Mutations in a minibinder against a Rhodococcus thioesterase domain-containing protein

Target sequence, possibly a single domain of the protein: MSTDGRTVVDSKRGELPLESDAPYGCEDDEAWREWANNLTASKELGLVCRHIDSGTACFALPDSKMAVNPNGASHGGLVAAAIDQAMGIVSVTVMPDLMVCVTSTLNLQYHLPSYFPLSIEARVARSGRALIFVDVEVKDCEQNICVRGQGTMVPRRVVTT

Starting binder, 81 residues: MEEVLEKLKEAAEKLDLTFEDLIALLEEYKEYIDEDDFEILKDKLKEQAENGQLNPAIKYNFIKDIAIAVGDPEEAFEIFN

A model of the two together, with the target as the first chain:
Amino acid sequence: MSTDGRTVVDSKRGELPLESDAPYGCEDDEAWREWANNLTASKELGLVCRHIDSGTACFALPDSKMAVNPNGASHGGLVAAAIDQAMGIVSVTVMPDLMVCVTSTLNLQYHLPSYFPLSIEARVARSGRALIFVDVEVKDCEQNICVRGQGTMVPRRVVTT
Amino acid sequence: MEEVLEKLKEAAEKLDLTFEDLIALLEEYKEYIDEDDFEILKDKLKEQAENGQLNPAIKYNFIKDIAIAVGDPEEAFEIFN
């Protein structure tokens, strides 16, 4: 753990991910979408931010490089990873400069099989001093709600390295 | 503050806590918790109970979130790892 900031995200366990800083304070949707879409996890998941504003974000998950079940439904763990990424991204939009978040809890209800393409809508339900509560809905192209999610995110100060 | 975190850790290890027990625990530490954080924790617990998801892991993580909200997130993560 670095001593240069206040509270810090622990240093990597053998590696540090190289991420660009979020465009804190920018009101331009395009700048935020560009940041969100260039994150390593977003690229690996195929998660595409379509709209992002303070406290809300919408994503497409049109396909994944990971295998689906033989019936064509997405793997539940893959969708969970995309949800976690979406919750992290939307949480940053309500944080001050030099803050990122970590997931404290992720709670999901799988209602229906998730057939690609999927849309993910993430919304900050409430933001406090130590916690950010995020709601997520995952829908298929027929607008069926396939997964509902709730996450508790914890702001952490970025340490300069 | 360390005494508070240790008491919360002990509570988190109990397997038979009810919804009412967890609400009472949250209320016990209300004076240490920002108002918005308190409402987050309260609403989250109610939603998890309504979804039928108050299993032992969820209860443990709820108490961990109380510990995060009470004080130093770094110390809470250390104690609850």
């Amino acid at each position: 753990m670095s001593t240069d900031g206040r509270t810090v995200v622990d240093s990597k366990r053998g590696e540090l991910p190289l991420e660009s800083d979020a465009p804190y304070g920018c009101e331009d949707d395009e700048a935020w979408r560009e940041w969100a879409n260039n994150l390593t996890a977003s690229k690996e998941l195929g998660l595409v931010c379509r709209h992002i504003d303070s406290g809300t974000a919408c994503f497409a998950l049109p396909d994944s490089k990971m295998a689906v079940n033989p019936n064509g439904a997405s793997h539940g763990g893959l969708v969970a990873a995309a949800i976690d990424q979406a919750m992290g991204i939307v949480s940053v939009t309500v944080m001050p400069d030099l803050m990122v978040c970590v997931t404290s809890t992720l709670n999901l209800q799988y209602h229906l099989p998730s057939y690609f393409p999927l849309s993910i809508e993430a919304r900050v339900a409430r933001s406090g001093r130590a916690l950010i509560f995020v709601d997520v809905e995952v829908k298929d192209c027929e607008q069926n709600i396939c997964v509902r999610g709730q996450g508790t995110m914890v702001p952490r100060r970025v340490v300069t390295t | 503050m360390e005494e508070v975190l240790e008491k919360l850790k002990e509570a988190a290890e109990k397997l038979d806590l009810t919804f009412e027990d967890l609400i009472a625990l949250l209320e016990e530490y209300k004076e240490y918790i920002d108002e918005d954080d308190f409402e987050i924790l309260k609403d989250k617990l109610k939603e998890q109970a309504e979804n039928g998801q108050l299993n032992p892991a969820i209860k443990y993580n709820f108490i961990k979130d109380i510990a995060i909200a009470v004080g130093d997130p770094e110390e809470a993560f250390e104690i609850f790892n």

The site on this thioesterase domain-containing protein is a sheet of strands with an adjoining loop, Gly128 to Leu131. It mixes the nonpolar Val102, Leu131, Phe133 and Val154 with polar residues such as Ser104, Thr105 and Arg126. The starting binder meets it mainly through helices 3, 4 and 5. Every structure and binding outcome described here is computed, not measured.

The first variant changes lysine 44 to methionine in binder helix 3, and the predicted association improves. Lys44 hydrogen-bonds to target Thr105 and Thr152 and rests against Phe133. Met44 gives up those bonds, keeps Phe133 and reaches target Arg126, which loses its contacts with binder Asp36 and Glu39. An uncharged chain probably costs less to bury beside the aromatic ring. This variant becomes the incumbent, the best design so far and the base for further mutations.

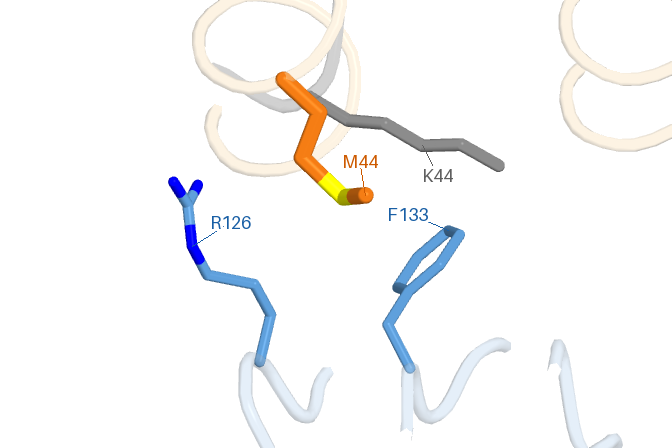
Lysine 44 to methionine, with the old side chain gray, the new one orange, and target Arg126 and Phe133 blue. Dashes in these pictures mark polar contacts in a single prediction; the description keeps to bonds found in a majority of the models.

For aspartate 37 to glutamine with aspartate 72 to histidine, predicted affinity declines from the incumbent. Gln37, in helix 3, keeps the hydrogen bonds to the target backbone at Arg129, Ala130 and Leu131 but stops packing against Arg129. Binder loop position 72 has no lasting target contact in either form. The shorter aspartate may fit the target loop better, though neither mutation is tested alone.

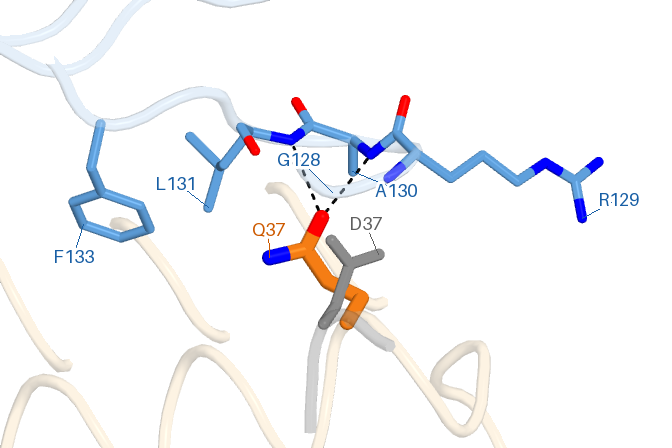
Aspartate 37 to glutamine beside the target loop from Gly128 to Leu131.

Changing aspartate 43 to tryptophan and aspartate 65 to valine renders the modelled binder less sticky. Asp43 in helix 3 only grazes target Arg126, whereas Trp43 lies against Phe133. In helix 4, Val65 keeps target Leu131 but loses Phe133. The binder shifts, and its Met44 leaves both Arg126 and Phe133, so the added nonpolar surface seems to come at the expense of existing packing.

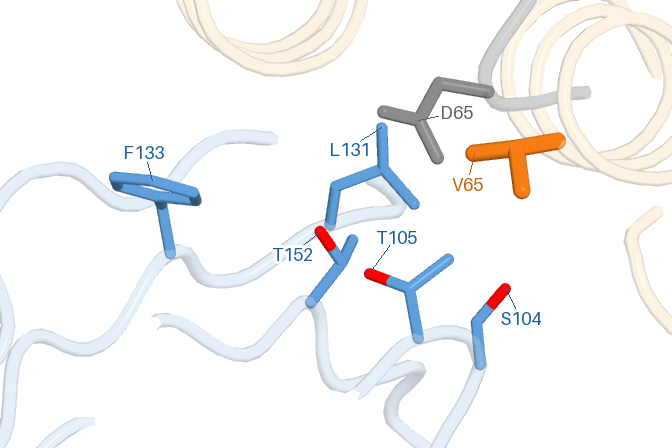
Aspartate 65 to valine among target Ser104, Thr105, Leu131, Phe133 and Thr152.

When it comes to tyrosine 32 to aspartate with phenylalanine 77 to methionine, predicted binding gets better. Position 32, in helix 2, has no consistent target partner before or after. Met77, in helix 5, covers target Val102, Ser104 and Val154 just as Phe77 does. The contacts do not explain the gain, and both mutations are carried forward.

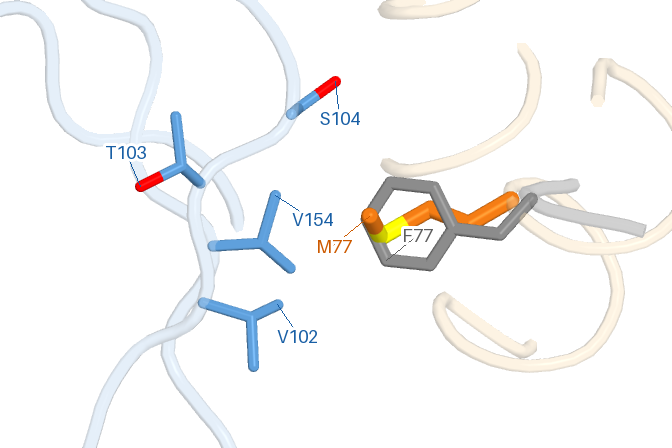
Phenylalanine 77 to methionine near target Val102, Ser104 and Val154.

With isoleucine 40 to valine and leucine 41 to phenylalanine, the computed association deteriorates sharply. In helix 3, the smaller Val40 retains target Arg126 and Phe133 but loses Ser127, while Phe41 adds Phe133 to leucine's contact with Leu131. Binder Ile68 also comes away from Leu131. Redistributing bulk may spoil a close fit, but the two effects cannot be separated.

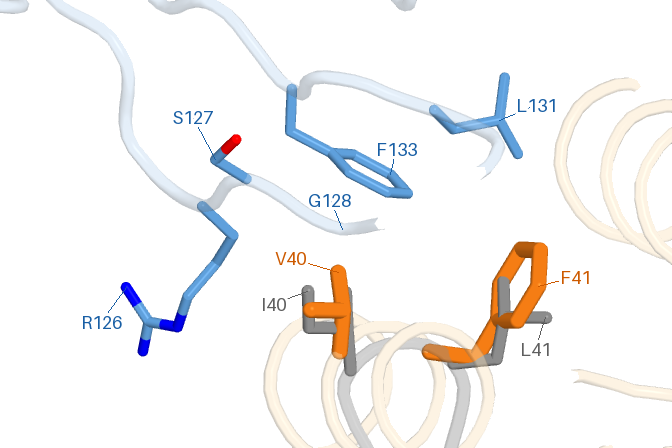
Isoleucine 40 to valine and leucine 41 to phenylalanine, with target Arg126, Ser127, Leu131 and Phe133.

For aspartate 34 to glutamate, expected affinity falls below the incumbent's. Either side chain at this binder loop position lies against target Arg129, and the charge is the same. The contacts give no reason why the longer one fares worse.

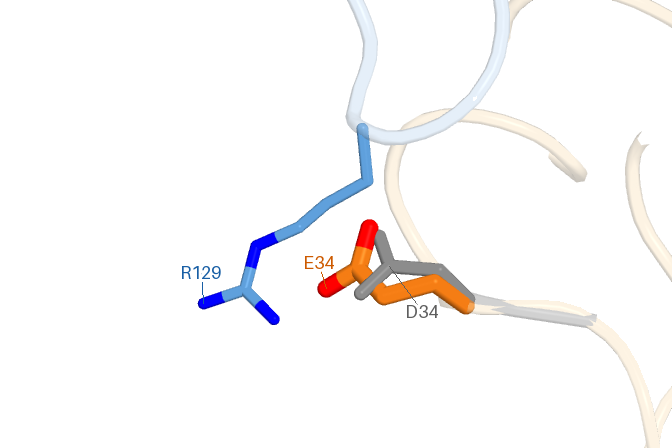
Aspartate 34 to glutamate next to target Arg129.

Reverting methionine 44 to lysine makes the binder far less sticky in the prediction. Lys44 regains its hydrogen bonds to target Thr105 and Thr152 and keeps Phe133, but loses Arg126, as does binder Glu47, whose salt bridge disappears. This supports the inference that those hydrogen bonds do not repay the cost of burying a charge.

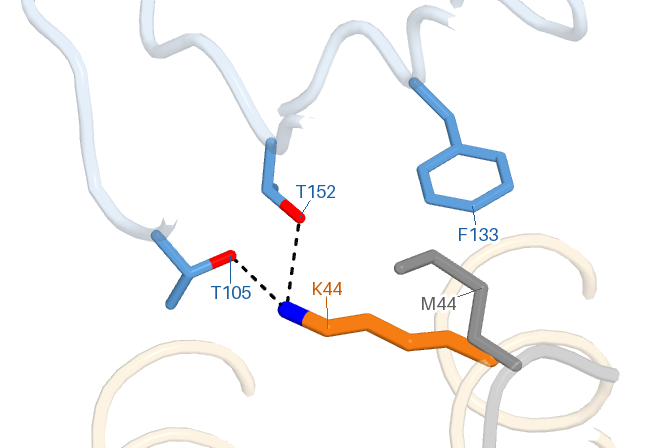
Methionine 44 to lysine with target Thr105, Phe133 and Thr152.

As for alanine 69 to leucine, modelled binding gets much worse. Ala69, in helix 4, only brushes target Ala130 and Leu131. Leu69 presses against Leu131, but binder Asp37, Ile40 and Leu41 lose their packing with target Ala130, Ser127 and Leu131, respectively. The larger side chain probably crowds the loop away from helix 3.

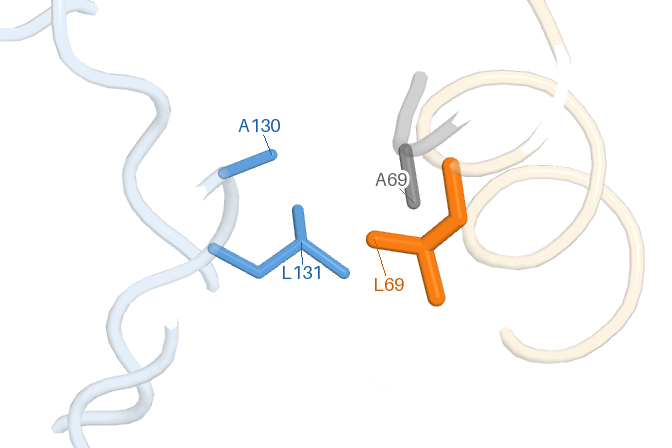
Alanine 69 to leucine beside target Ala130 and Leu131.

With methionine 44 to tyrosine, the predicted association weakens greatly. Tyr44 still meets target Phe133 but no longer Arg126. Taken with the lysine results, this suggests that the position suits a flexible, nonpolar chain more than either a charge or a rigid ring with a hydroxyl.

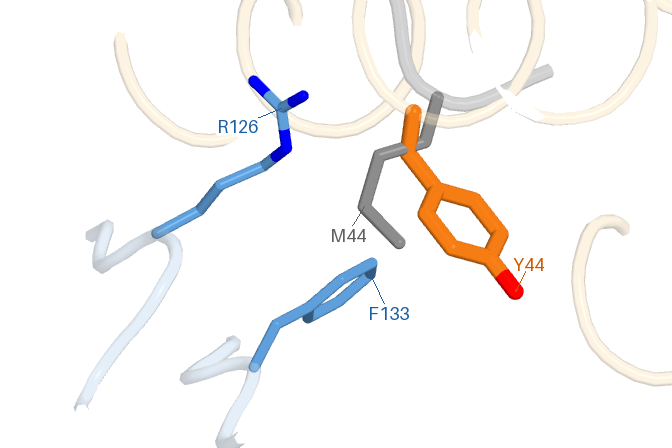
Methionine 44 to tyrosine with target Arg126 and Phe133.

For aspartate 65 to leucine, computed affinity declines from the incumbent. Asp65 sits against target Leu131, while Leu65 only skims Ser104, Leu131 and Val154. As in the variant containing Val65, the binder moves and Met44 loses target Arg126 and Phe133. A small polar residue may be better suited here, close to the hydroxyl of target Ser104.

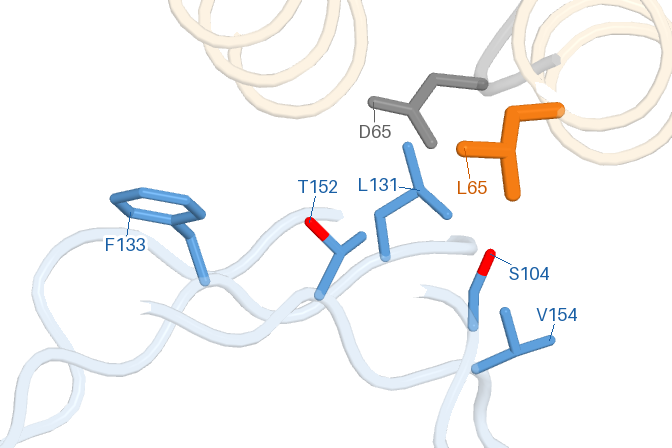
Aspartate 65 to leucine among target Ser104, Leu131, Phe133, Thr152 and Val154.

Changing aspartate 37 to tryptophan and leucine 41 to lysine leaves the binder predicted to be far less sticky. It cannot be placed reliably on the target, so the new contacts are unknown. Plausibly, tryptophan cannot replace aspartate's hydrogen bonds to the target loop backbone, and lysine is a poor neighbour for target Leu131. Either could be responsible.

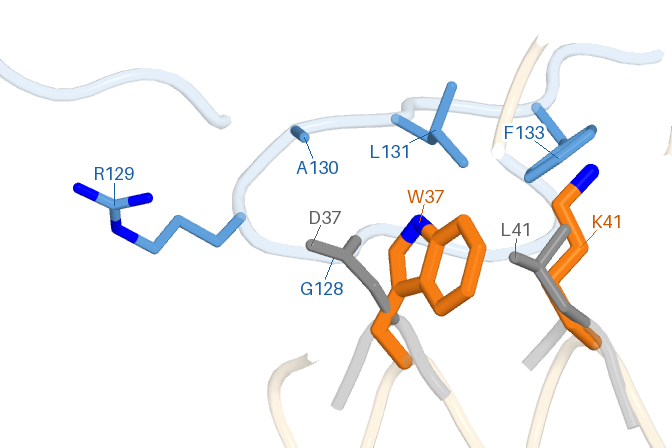
Aspartate 37 to tryptophan and leucine 41 to lysine, with target Gly128 to Leu131 and Phe133.

When it comes to glutamate 39 to leucine with glutamine 48 to isoleucine, both in helix 3, predicted binding gets much better. Glu39 has no stable target contact, whereas Leu39 lies along target Arg126; position 48 has none in either form. The binder resettles: Ile40 gains target Leu131 and Ile132, and Asp43 takes over from Glu47 as the salt-bridge partner of Arg126, which Met44 no longer touches. Leucine may suit the arginine's hydrocarbon stem, but the credit belongs to the pair. Both mutations enter the incumbent.

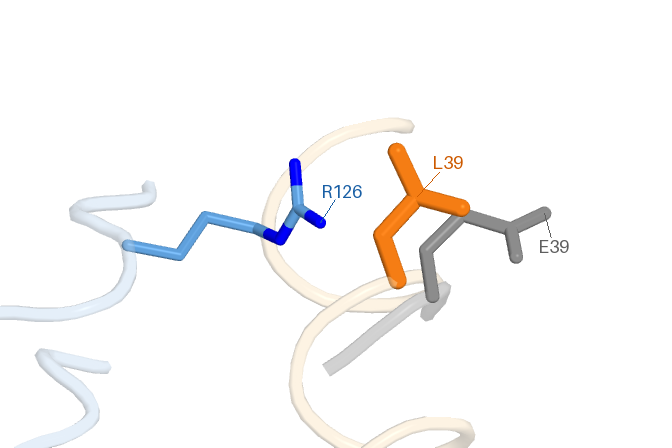
Glutamate 39 to leucine beside target Arg126.

With leucine 41 to serine and isoleucine 68 to threonine, the modelled association deteriorates severely. In the incumbent, both binder residues touch target Leu131, and Ile68 also reaches Val154. The variant yields no trustworthy arrangement of the complex. Smaller, polar side chains likely leave this nonpolar patch poorly covered.

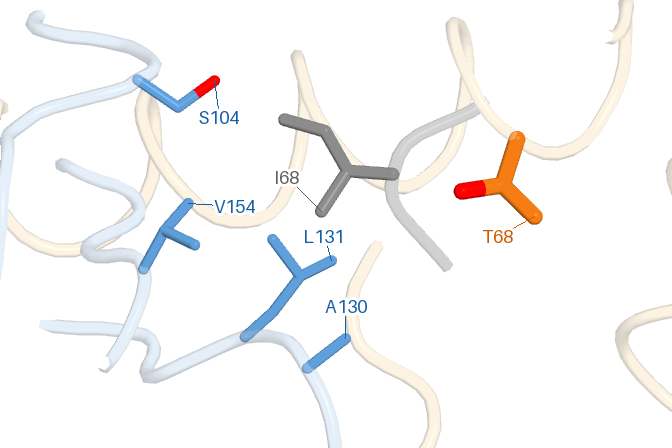
Isoleucine 68 to threonine with target Ser104, Ala130, Leu131 and Val154.

For isoleucine 40 to aspartate with isoleucine 58 to asparagine, predicted affinity drops far below the incumbent's. Asp40 keeps target Arg126 and Phe133 but loses Ser127, Leu131 and Ile132, and binder Asp43 loses its salt bridge. In helix 4, Asn58 turns a glancing contact with target Asn107 into a hydrogen bond. Any benefit from that bond appears outweighed by the lost packing.

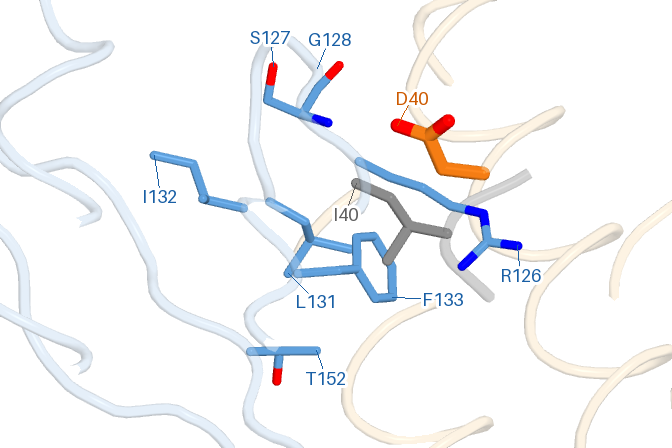
Isoleucine 40 to aspartate among target Arg126, Ser127, Leu131, Ile132 and Phe133.

Changing aspartate 36 to methionine and isoleucine 40 to glutamine renders the modelled binder less sticky. Met36, in helix 3, rests on target Arg126, which Asp36 scarcely reaches, but binder Leu39 and Asp43 lose their hold on that arginine. Gln40 sheds the same contacts as Asp40. This again suggests a preference for isoleucine, although position 40 is never changed alone.

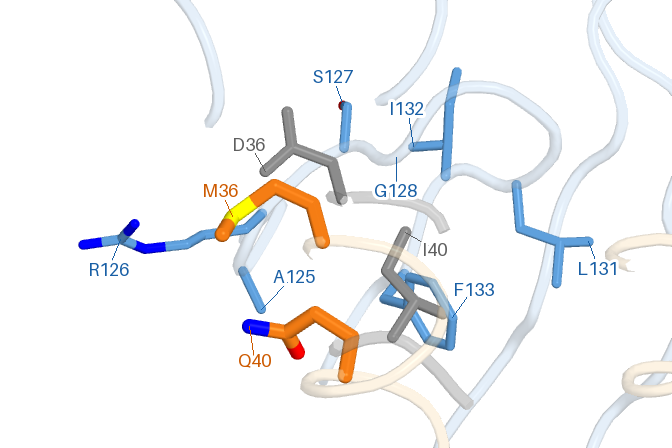
Isoleucine 40 to glutamine and aspartate 36 to methionine, with target Arg126, Ser127, Leu131, Ile132 and Phe133.

The best design overall carries Asp32, Leu39, Met44, Ile48 and Met77. It is predicted to bind far better than the start, and its interface is modelled with confidence.

Final sequence: MEEVLEKLKEAAEKLDLTFEDLIALLEEYKEDIDEDDFLILKDMLKEIAENGQLNPAIKYNFIKDIAIAVGDPEEAMEIFN

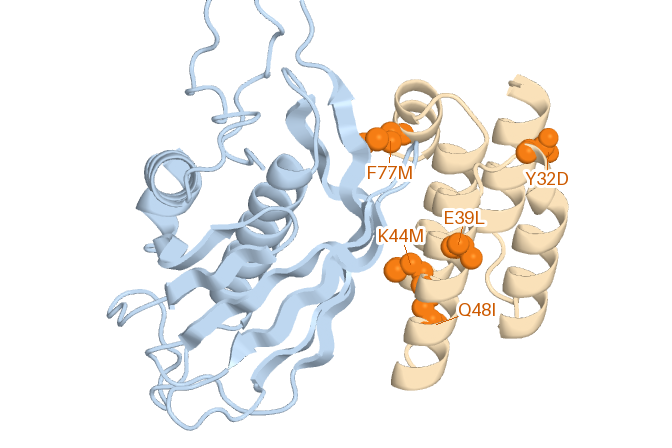
The final complex, with the target pale blue, the binder pale orange and the side chains that differ from the start as orange spheres.

The predictions favor a closely fitted nonpolar core around target Leu131 and Phe133, supplied by binder Ile40, Leu41, Met44 and Ile68, with Met77 covering target Val102 and Val154. The clearest evidence, from single mutations, is for flexible methionine at 44, small alanine at 69, and aspartate at 34 and 65.

Around that core, they favor short polar side chains with defined partners. In the final design, binder Asp37 hydrogen-bonds to the target backbone from Arg129 to Leu131, and binder Asp65 to target Ser104, Thr105 and Thr152. Target Arg126 receives packing from Leu39 and a salt bridge from Asp43. Binder Asn51, Gln53, Lys64 and Glu74 add polar contacts whose importance is untested.

The predictions argue against lysine or tyrosine at 44, bulk at 69, a longer acid at 34 and nonpolar replacements at 65. With less certainty, because the mutations come in pairs, they also disfavor larger residues at 37, polar ones at 40, 41 and 68, and moving bulk from 40 to 41. A new contact tends to be a poor trade when it loosens the packing around the target loop.